# Reshaping a nanobody against a Thermococcus MIP18 family-like protein

Our target was a MIP18 family-like domain-containing protein from the archaeon Thermococcus, and the sequence used may represent just one domain of it.

Target: MNAEEIYDRLRRVNEPITEMDIVSLGLVERVTVDEDGVKIYLRLAEGIRHPFQNALSWPVRWRIVRDVVKALDDVPKLEILEARNLTRYYPEED

Starting nanobody: QVQLQESGGGLVQAGSSLRLACAATGSIDEEDVFGWYRQAPGKQRGMVAIIDSEQPPFYADSVKGRFTISRDNAKNTVYLQMNSLKPEDTATYYCHATIFVKGEKDAFHITYWGQGTQVTVSS

The predicted pose of the binder on its target:
Amino acid sequence: MNAEEIYDRLRRVNEPITEMDIVSLGLVERVTVDEDGVKIYLRLAEGIRHPFQNALSWPVRWRIVRDVVKALDDVPKLEILEARNLTRYYPEED
Amino acid sequence: QVQLQESGGGLVQAGSSLRLACAATGSIDEEDVFGWYRQAPGKQRGMVAIIDSEQPPFYADSVKGRFTISRDNAKNTVYLQMNSLKPEDTATYYCHATIFVKGEKDAFHITYWGQGTQVTVSS
């Protein structure tokens, strides 16, 4: 799968409070695809100008990450990162 | 590139209506997302309404039932119909666009803001 196809598939993942997809909400900063794998950069961290709220709570963030993993369960070498500080949501540490 | 120009703001009395327009120029696709945001003095900029091509519009709770966002793709213009205006609606209103760039190895979005139009609702 290329980056466009992955980005479009992420429209299946909703933010649980608004019920809008995370792509339309601007929560998917970037998708990169190379020979080393697929990286998804999400804007979920608190304290900054998220257009709907001050920050997403930790239960909401982990639900979004879980649902992204599920939507991309056929993608090998998947990483999910926070766009602001590059902290890894998925895979979790060993 | 994309440029956004708001118009239609003004001074009105409570209970009145206004219609804001946001004219968009540049490379715009039907899948791109538009919205209206507002900022009152001393407050953070907050979402008012969002529209895309495939889903019903989304509204902030404070404006549901009073405001309606719409898009005219032929004119590349997004509207905000504001009915039953209250003093609490007083703010600078900004048009916002999210433009998607999608390729084989990289996909991302770019955001654009208009300069804003003032809406003042007097009691």

Residues are numbered sequentially along each chain, without an antibody numbering scheme. The site on the target took in a helix bearing Ala3, Glu4, Tyr7, Asp8 and Arg11, a strand from Glu29 to Val33, and the loops and short helix spanning Thr18 to Val28. The nanobody met it mainly through CDR2 and CDR3.

Every structure here was modelled, and every effect on binding came from calculation rather than experiment. A script chose the substitutions, all of them in the nanobody. Each trial was built on and compared with the best design up to that point, which we will call the template.

## Trial 1: Lys102→Glu and Asp106→Arg

We began with charge reversals in CDR3. Lys102 formed a salt bridge with the target's Asp8, and Asp106 formed one with its Arg30. Computed binding went down sharply, and the variant could not be placed reliably. Both attractions had probably become repulsions, though we cannot apportion the damage.

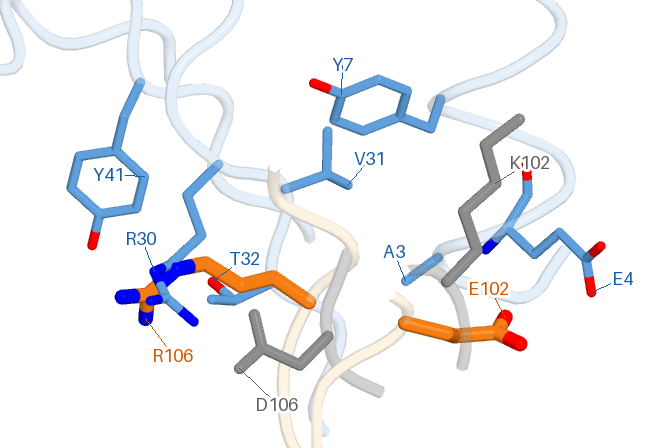
Lys102→Glu and Asp106→Arg are overlaid on the earlier pose near target Glu4, Tyr7 and Arg30, with old side chains gray, new ones orange and target residues blue. These views use one predicted model apiece and draw its polar contacts as dashes; some don't hold up in repeat predictions, and the text doesn't count them.

## Trial 2: Asp106→Ala and Phe108→Leu

Both original residues lay against the target's Arg30, the aspartate pairing with its charge. The calculation strongly disfavored the pair and found no dependable binding mode. Arginine suits both an acidic partner and a flat aromatic neighbor, and removing them together may have left it unsupported.

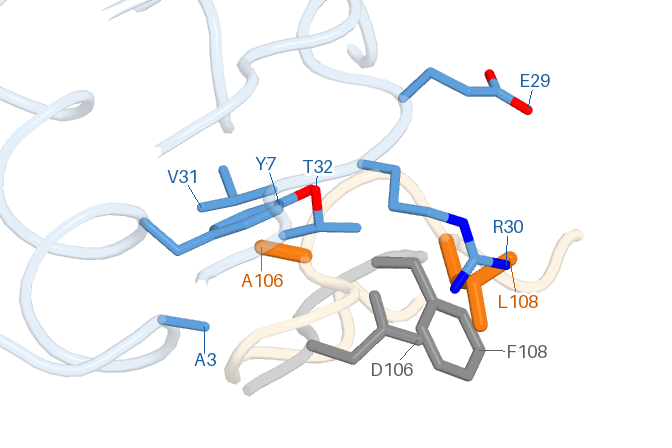
Asp106→Ala and Phe108→Leu are overlaid on the earlier pose beside target Glu29, Arg30 and Val31.

## Trial 3: His109→Trp

His109, in CDR3, rested on the target's Gly26 and hydrogen-bonded to the backbone of its Val28. Tryptophan was predicted to diminish binding greatly, and the pose became uncertain. Its larger ring system may be hard to accommodate so close to the target's backbone.

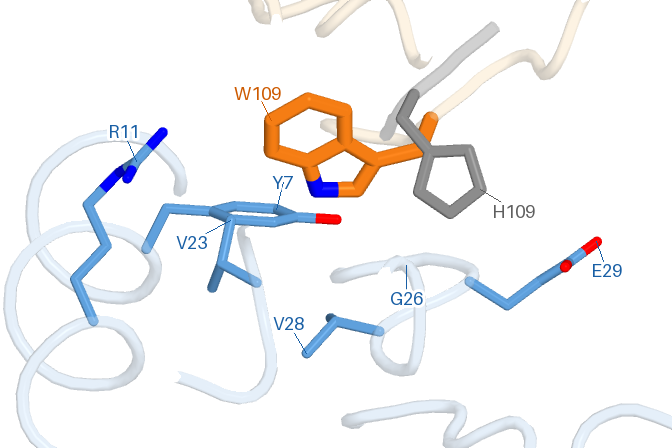
His109→Trp is shown near target Tyr7, Gly26 and Val28.

## Trial 4: Lys105→Thr

Lys105 made a backbone-to-backbone hydrogen bond with the target's Val33. Computed binding stayed about level, so the template stood. Threonine kept that bond, although framework Tyr37 lost touch with the target's Pro51. The side chain at position 105 seemed to matter little.

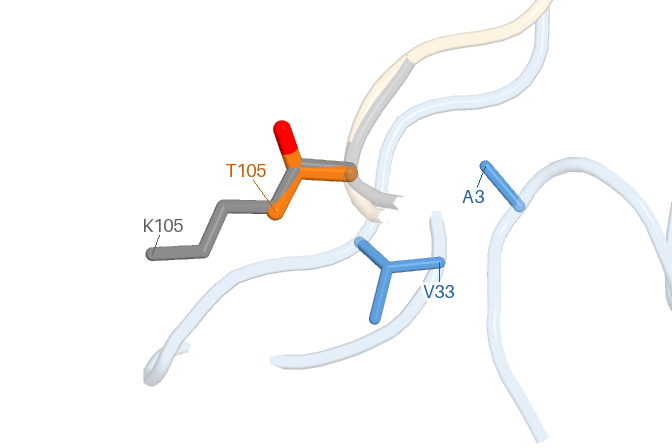
Lys105→Thr is shown with target Ala3 and Val33.

## Trial 5: Phe100→Pro and Phe108→Ile

Here two CDR3 rings were replaced. Phe100 nestled against the target's Tyr7 and Val23, and Phe108 against its Arg30. Predicted binding fell steeply, with no trustworthy model of the complex. Lost aromatic surface could be responsible, as could proline's constraint on the loop.

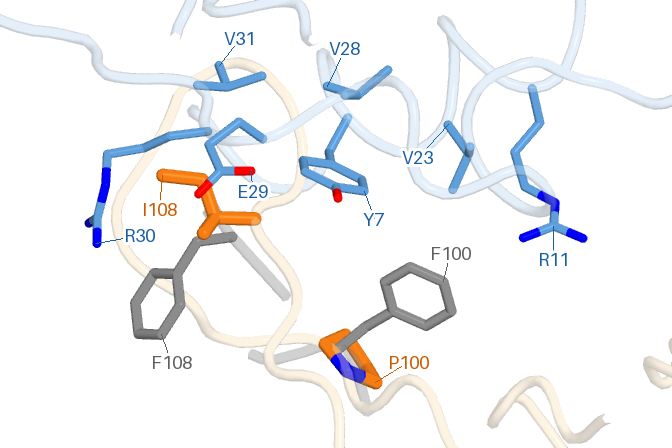
Phe100→Pro and Phe108→Ile are overlaid on the earlier pose near target Tyr7, Val23 and Arg30.

## Trial 6: Phe108→Tyr

Now consider adding just a hydroxyl to the ring beside the target's Arg30. This was predicted to boost binding, and the variant became the template. Tyr108 still lay against Arg30, while the nanobody's Gln55 gained contact with target Met20 and its Tyr37 left target Pro51. A ring with a polar edge may suit a charged neighbor, but no new hydrogen bond appeared to explain the gain.

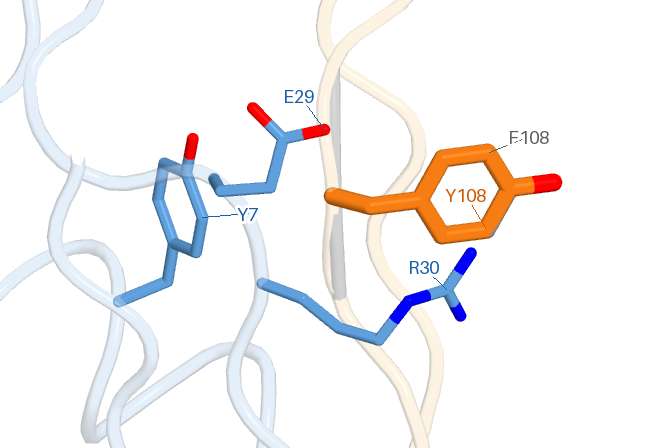
Phe108→Tyr is shown beside target Tyr7, Glu29 and Arg30.

## Trial 7: Ala107→Val

Ala107 tucked against the target's Ala3 and Tyr7, and its backbone bonded to that of target Val31. Valine was heavily disfavored by the calculation, which could not settle on a pose. A branched side chain probably needed more room than the helix allowed.

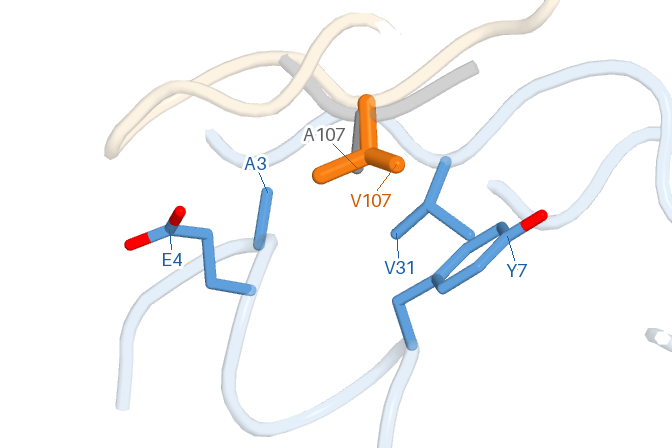
Ala107→Val is shown among target Ala3, Glu4, Tyr7 and Val31.

## Trial 8: Glu54→Thr and Phe58→Ile

Over in CDR2, Glu54 only grazed the target's Arg11, while Phe58 leaned on its Thr18 and Met20. Computed binding went up, and both substitutions joined the template. Thr54 made no lasting contact, and Ile58 kept both of phenylalanine's partners. Isoleucine may fit this patch more neatly, or shedding an acid may help near an acidic target; neither was tested alone.

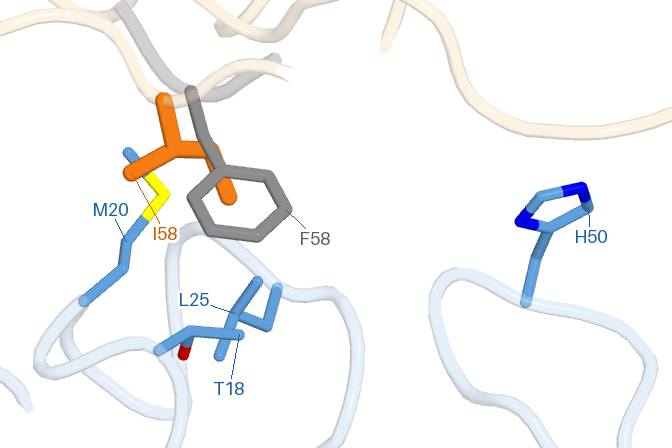
Phe58→Ile is shown with target Thr18, Met20 and Leu25.

## Trial 9: Val33→Glu

The nanobody's Val33, in CDR1, sat against the target's Ser24. With glutamate there, computed binding dropped a long way and no convincing pose emerged. A longer, charged side chain was likely a poor match for a spot occupied by a compact hydrophobic one.

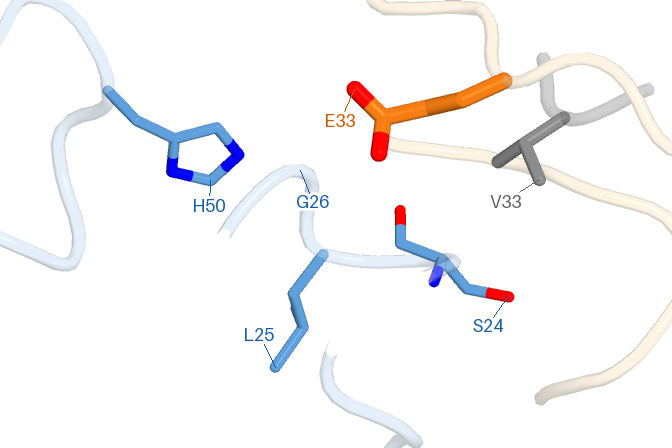
Val33→Glu is shown near target Ser24, Leu25 and Gly26.

## Trial 10: Ile50→Leu and Gly103→Ala

Ile50, in CDR2, touched the target's Met20 and Pro51, and Gly103, in CDR3, shared a backbone hydrogen bond with its Glu4. Together the substitutions were predicted to diminish binding severely. Ala103 kept the bond, but Leu50 merely brushed target Met20 and Leu25, and the nanobody's Ile58 lost target Thr18. Looser packing is one plausible cause, and strain from replacing a flexible glycine is another.

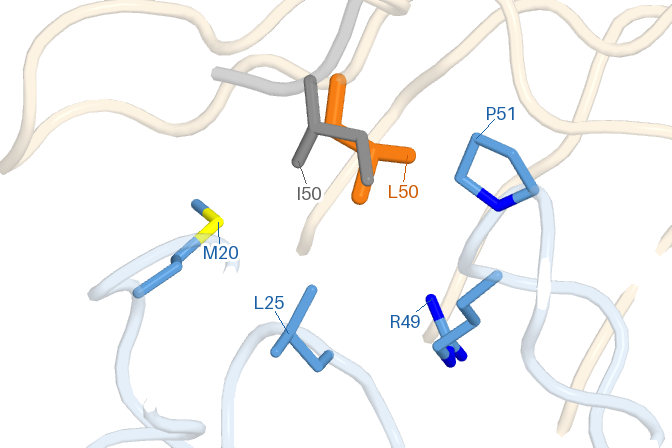
Ile50→Leu is shown near target Met20, Leu25 and Pro51.

## Trial 11: Lys102→Ser

Lys102 lay along the target's Glu4 and formed a salt bridge with Asp8, though it also approached the like charge of Arg11. The calculation disfavored serine. It retained only the Glu4 contact, suggesting that lysine's reach and charge were worth having on this acidic stretch of helix.

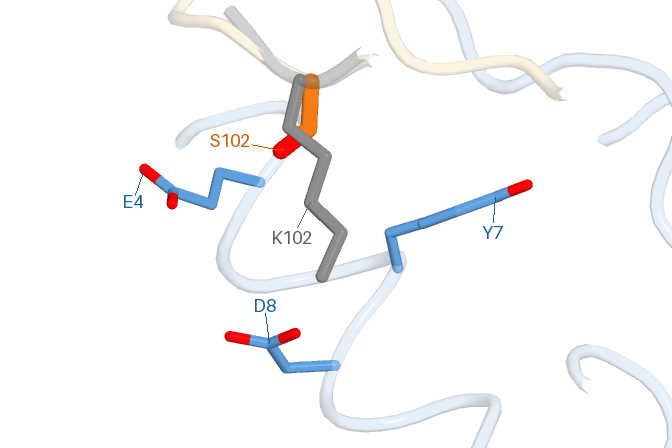
Lys102→Ser is shown with target Glu4, Tyr7 and Asp8.

## Trial 12: Gln55→Asn and Phe100→Leu

Gln55, in CDR2, hydrogen-bonded to both the side chain and backbone of the target's Asp21, while Phe100 met its Tyr7 and Val23. Computed binding plunged, leaving the pose in doubt. Asparagine may have been too short, or leucine a poor stand-in for the ring. Both trials that replaced Phe100 fared badly, but each carried another substitution.

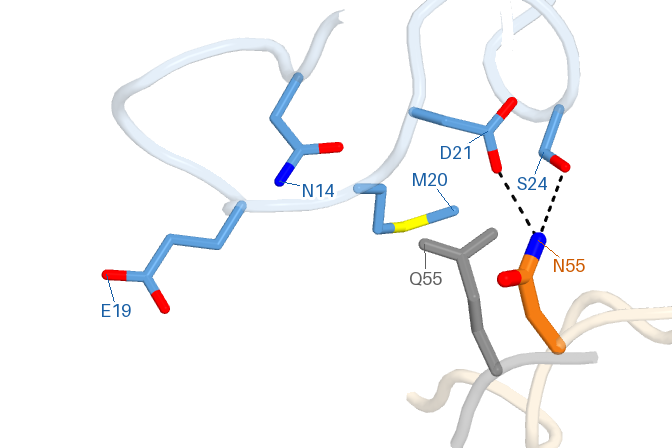
Gln55→Asn is shown near target Met20, Asp21 and Ser24.

## Trial 13: Lys102→Pro

We returned to the lysine beside the target's Glu4 and Asp8. Proline was predicted to diminish binding substantially. Like serine, it kept Glu4 and gave up the salt bridge, but the interface also shifted: the nanobody's His109 gained contacts with target Tyr7 and Glu29, and its Val33 left target Ser24. Proline's rigidity probably compounded the loss of charge.

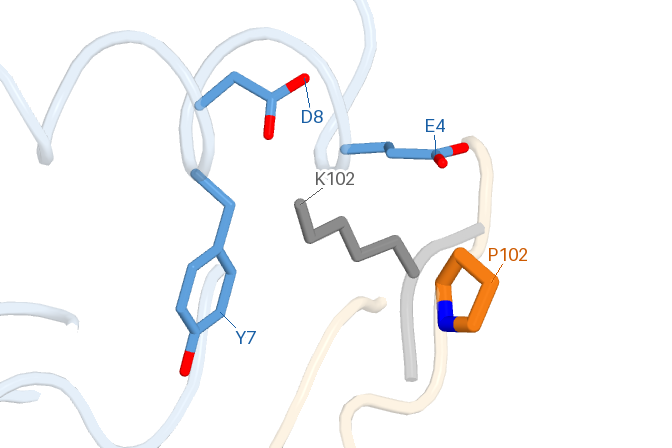
Lys102→Pro is shown with target Glu4, Tyr7 and Asp8.

## Trial 14: Glu31→Trp

Glu31, in CDR1, sat near the like charge of the target's Asp8. Tryptophan was strongly disfavored by the calculation. It found no steady partner, and although the nanobody's Asp52 gained a salt bridge with target Arg11, its Ile58 and Lys102 lost packing against target Thr18 and Asp8, respectively. The bulky ring may have unsettled neighboring loops, outweighing any relief from repulsion.

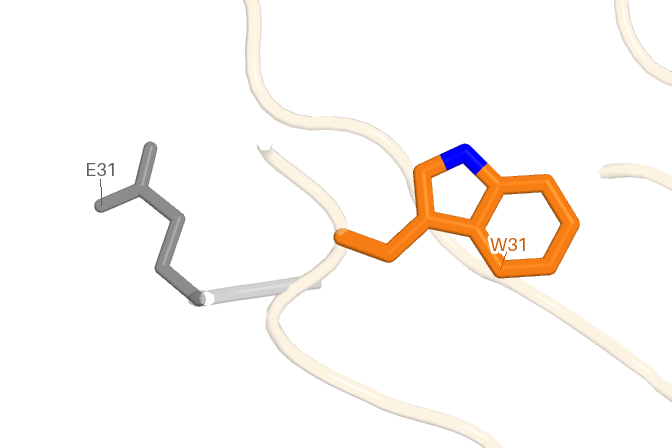
Glu31→Trp is shown with the old binder overlaid on the new pose and no target residue near enough to draw.

## Trial 15: Pro56→Lys

Pro56, in CDR2, made only glancing contact with the target's Met20. Lysine was predicted to boost binding and was carried into the template. It hydrogen-bonded to the backbone of target Glu19. The nanobody's Asp52 and Lys102 gained packing against target Met20 and Tyr7, respectively, while hydrogen bonds from its Asp52 to Ser24 and its Gln55 to Asp21 disappeared. A flexible, positive residue able to donate hydrogen bonds plausibly suited this acidic loop.

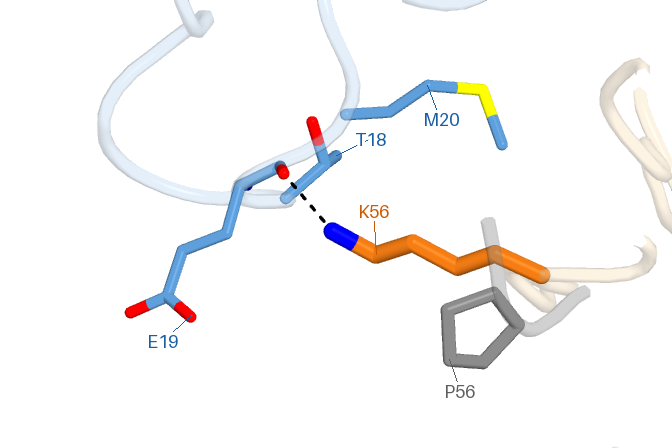
Pro56→Lys is shown beside target Thr18, Glu19 and Met20.

## Trial 16: Pro57→Ile and Lys105→Asn

Pro57 skimmed the target's Met20, and Lys105 bonded through its backbone to target Val33. Computed binding was essentially unchanged, and the template was retained. Both replacements behaved like the originals. Elsewhere, the nanobody's Lys56 gained contact with target Met20, and its Glu31 lost a salt bridge that the template made with target Arg11. Neither substituted side chain seemed to contribute much.

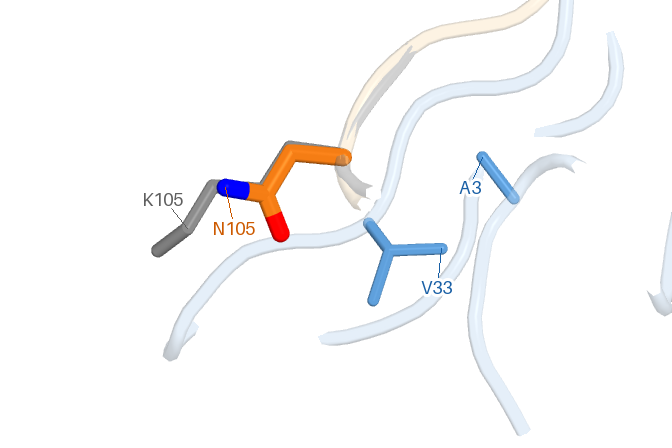
Lys105→Asn is shown with target Ala3 and Val33.

## Trial 17: Asp52→Leu

Asp52, in CDR2, touched the target's Met20 and lay close to the like charge of its Asp21. With leucine, computed binding went down. Leu52 met target Met20 and Ser24, but its neighbors let go: Ile50 of Met20, Lys56 of the Glu19 backbone, and Ile58 of Thr18. Aspartate may have helped hold CDR2 in shape despite the awkward charge.

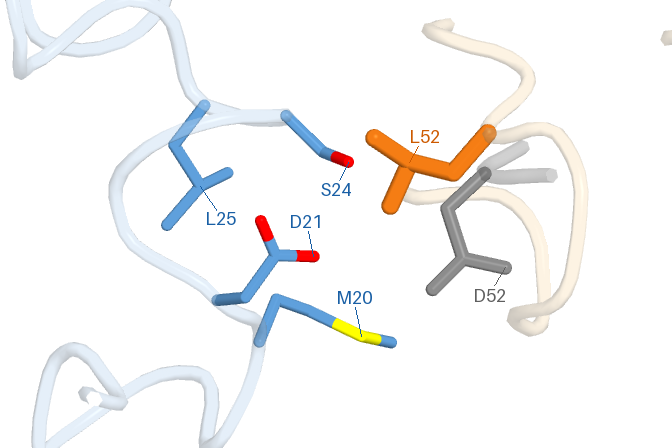
Asp52→Leu is shown among target Met20, Asp21, Ser24 and Leu25.

## Trial 18: Asp52→Leu and Lys105→Asn

This trial combined replacing the aspartate by target Met20 and Asp21 with replacing the lysine bonded to target Val33. The calculation disfavored it by a wide margin. The same CDR2 contacts vanished, although the nanobody's Gln55 engaged target Met20 and Asp21, and Asn105 kept its backbone bond. The contacts did not explain why this fared worse than leucine alone.

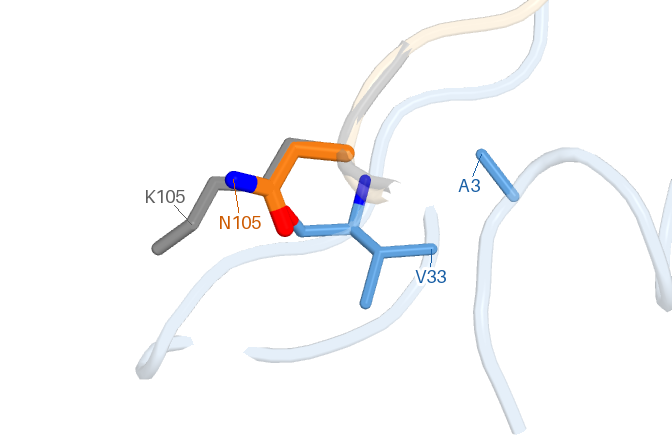
Lys105→Asn is shown near target Ala3 and Val33.

## Trial 19: His109→Trp

This substitution was revisited on the current template, where His109 rested on the target's Gly26. Once again it was predicted to diminish binding greatly. This time a pose emerged, with tryptophan touching target Gly26 and Glu29 and hydrogen-bonding to the Val28 backbone. Those added contacts did not account for the loss, though the cost of fitting a larger ring might.

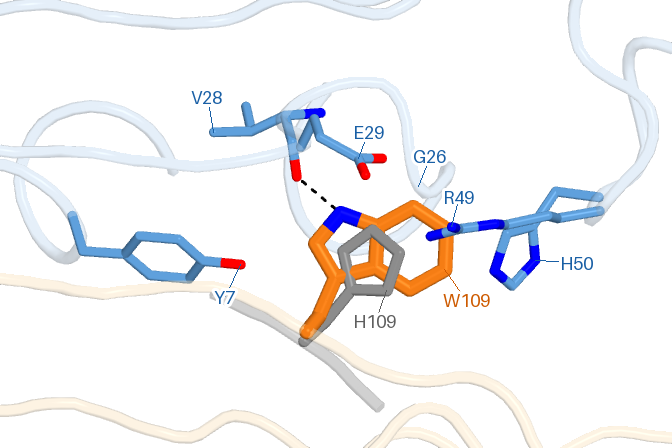
His109→Trp is shown near target Gly26, Val28 and Glu29.

## What this target wants from a binder

The best design overall was the template from trial 15, carrying Glu54→Thr, Pro56→Lys, Phe58→Ile and Phe108→Tyr. Its computed binding was far stronger than the starting nanobody's, and its interface was modelled with confidence.

Final nanobody: QVQLQESGGGLVQAGSSLRLACAATGSIDEEDVFGWYRQAPGKQRGMVAIIDSTQKPIYADSVKGRFTISRDNAKNTVYLQMNSLKPEDTATYYCHATIFVKGEKDAYHITYWGQGTQVTVSS

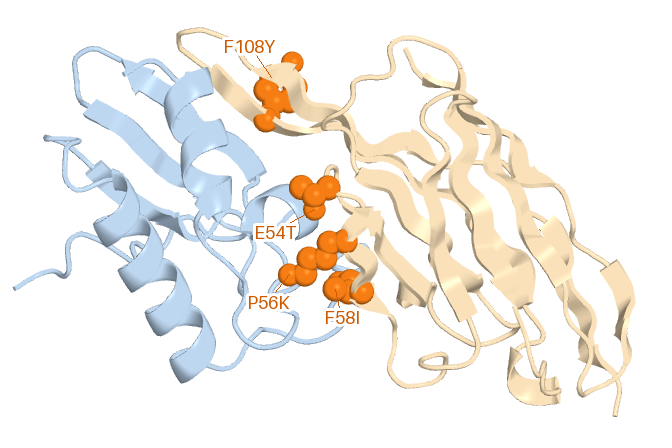
The final complex is shown with the target pale blue, the nanobody pale orange and side chains that differ from the start as orange spheres.

The predictions favored a CDR3 held by backbone hydrogen bonds to the target's Ala3, Glu4, Val31 and Val33. Along that loop they favored a long, positive Lys102 facing target Asp8, a small Ala107 against the helix, Tyr108 beside target Arg30, and histidine over tryptophan at 109. Phe100 against target Tyr7 and Val23, and Asp106 paired with Arg30, also looked worth keeping, though neither was changed alone. Position 105 appeared fairly tolerant.

Around the target's Thr18 to Met20, the calculations favored a donor such as Lys56 and aspartate over leucine at 52, with hydrophobic packing supplied by Ile50 and Ile58. In CDR1, they preferred compact Val33 against target Ser24, and Glu31, which paired with target Arg11 in the final model.

What they disfavored was breaking the CDR3 salt bridges, putting proline at 102, placing an acid at 33, and adding bulk at 31, 107 or 109. Even removing an apparent charge clash lowered predicted binding when neighboring contacts went with it.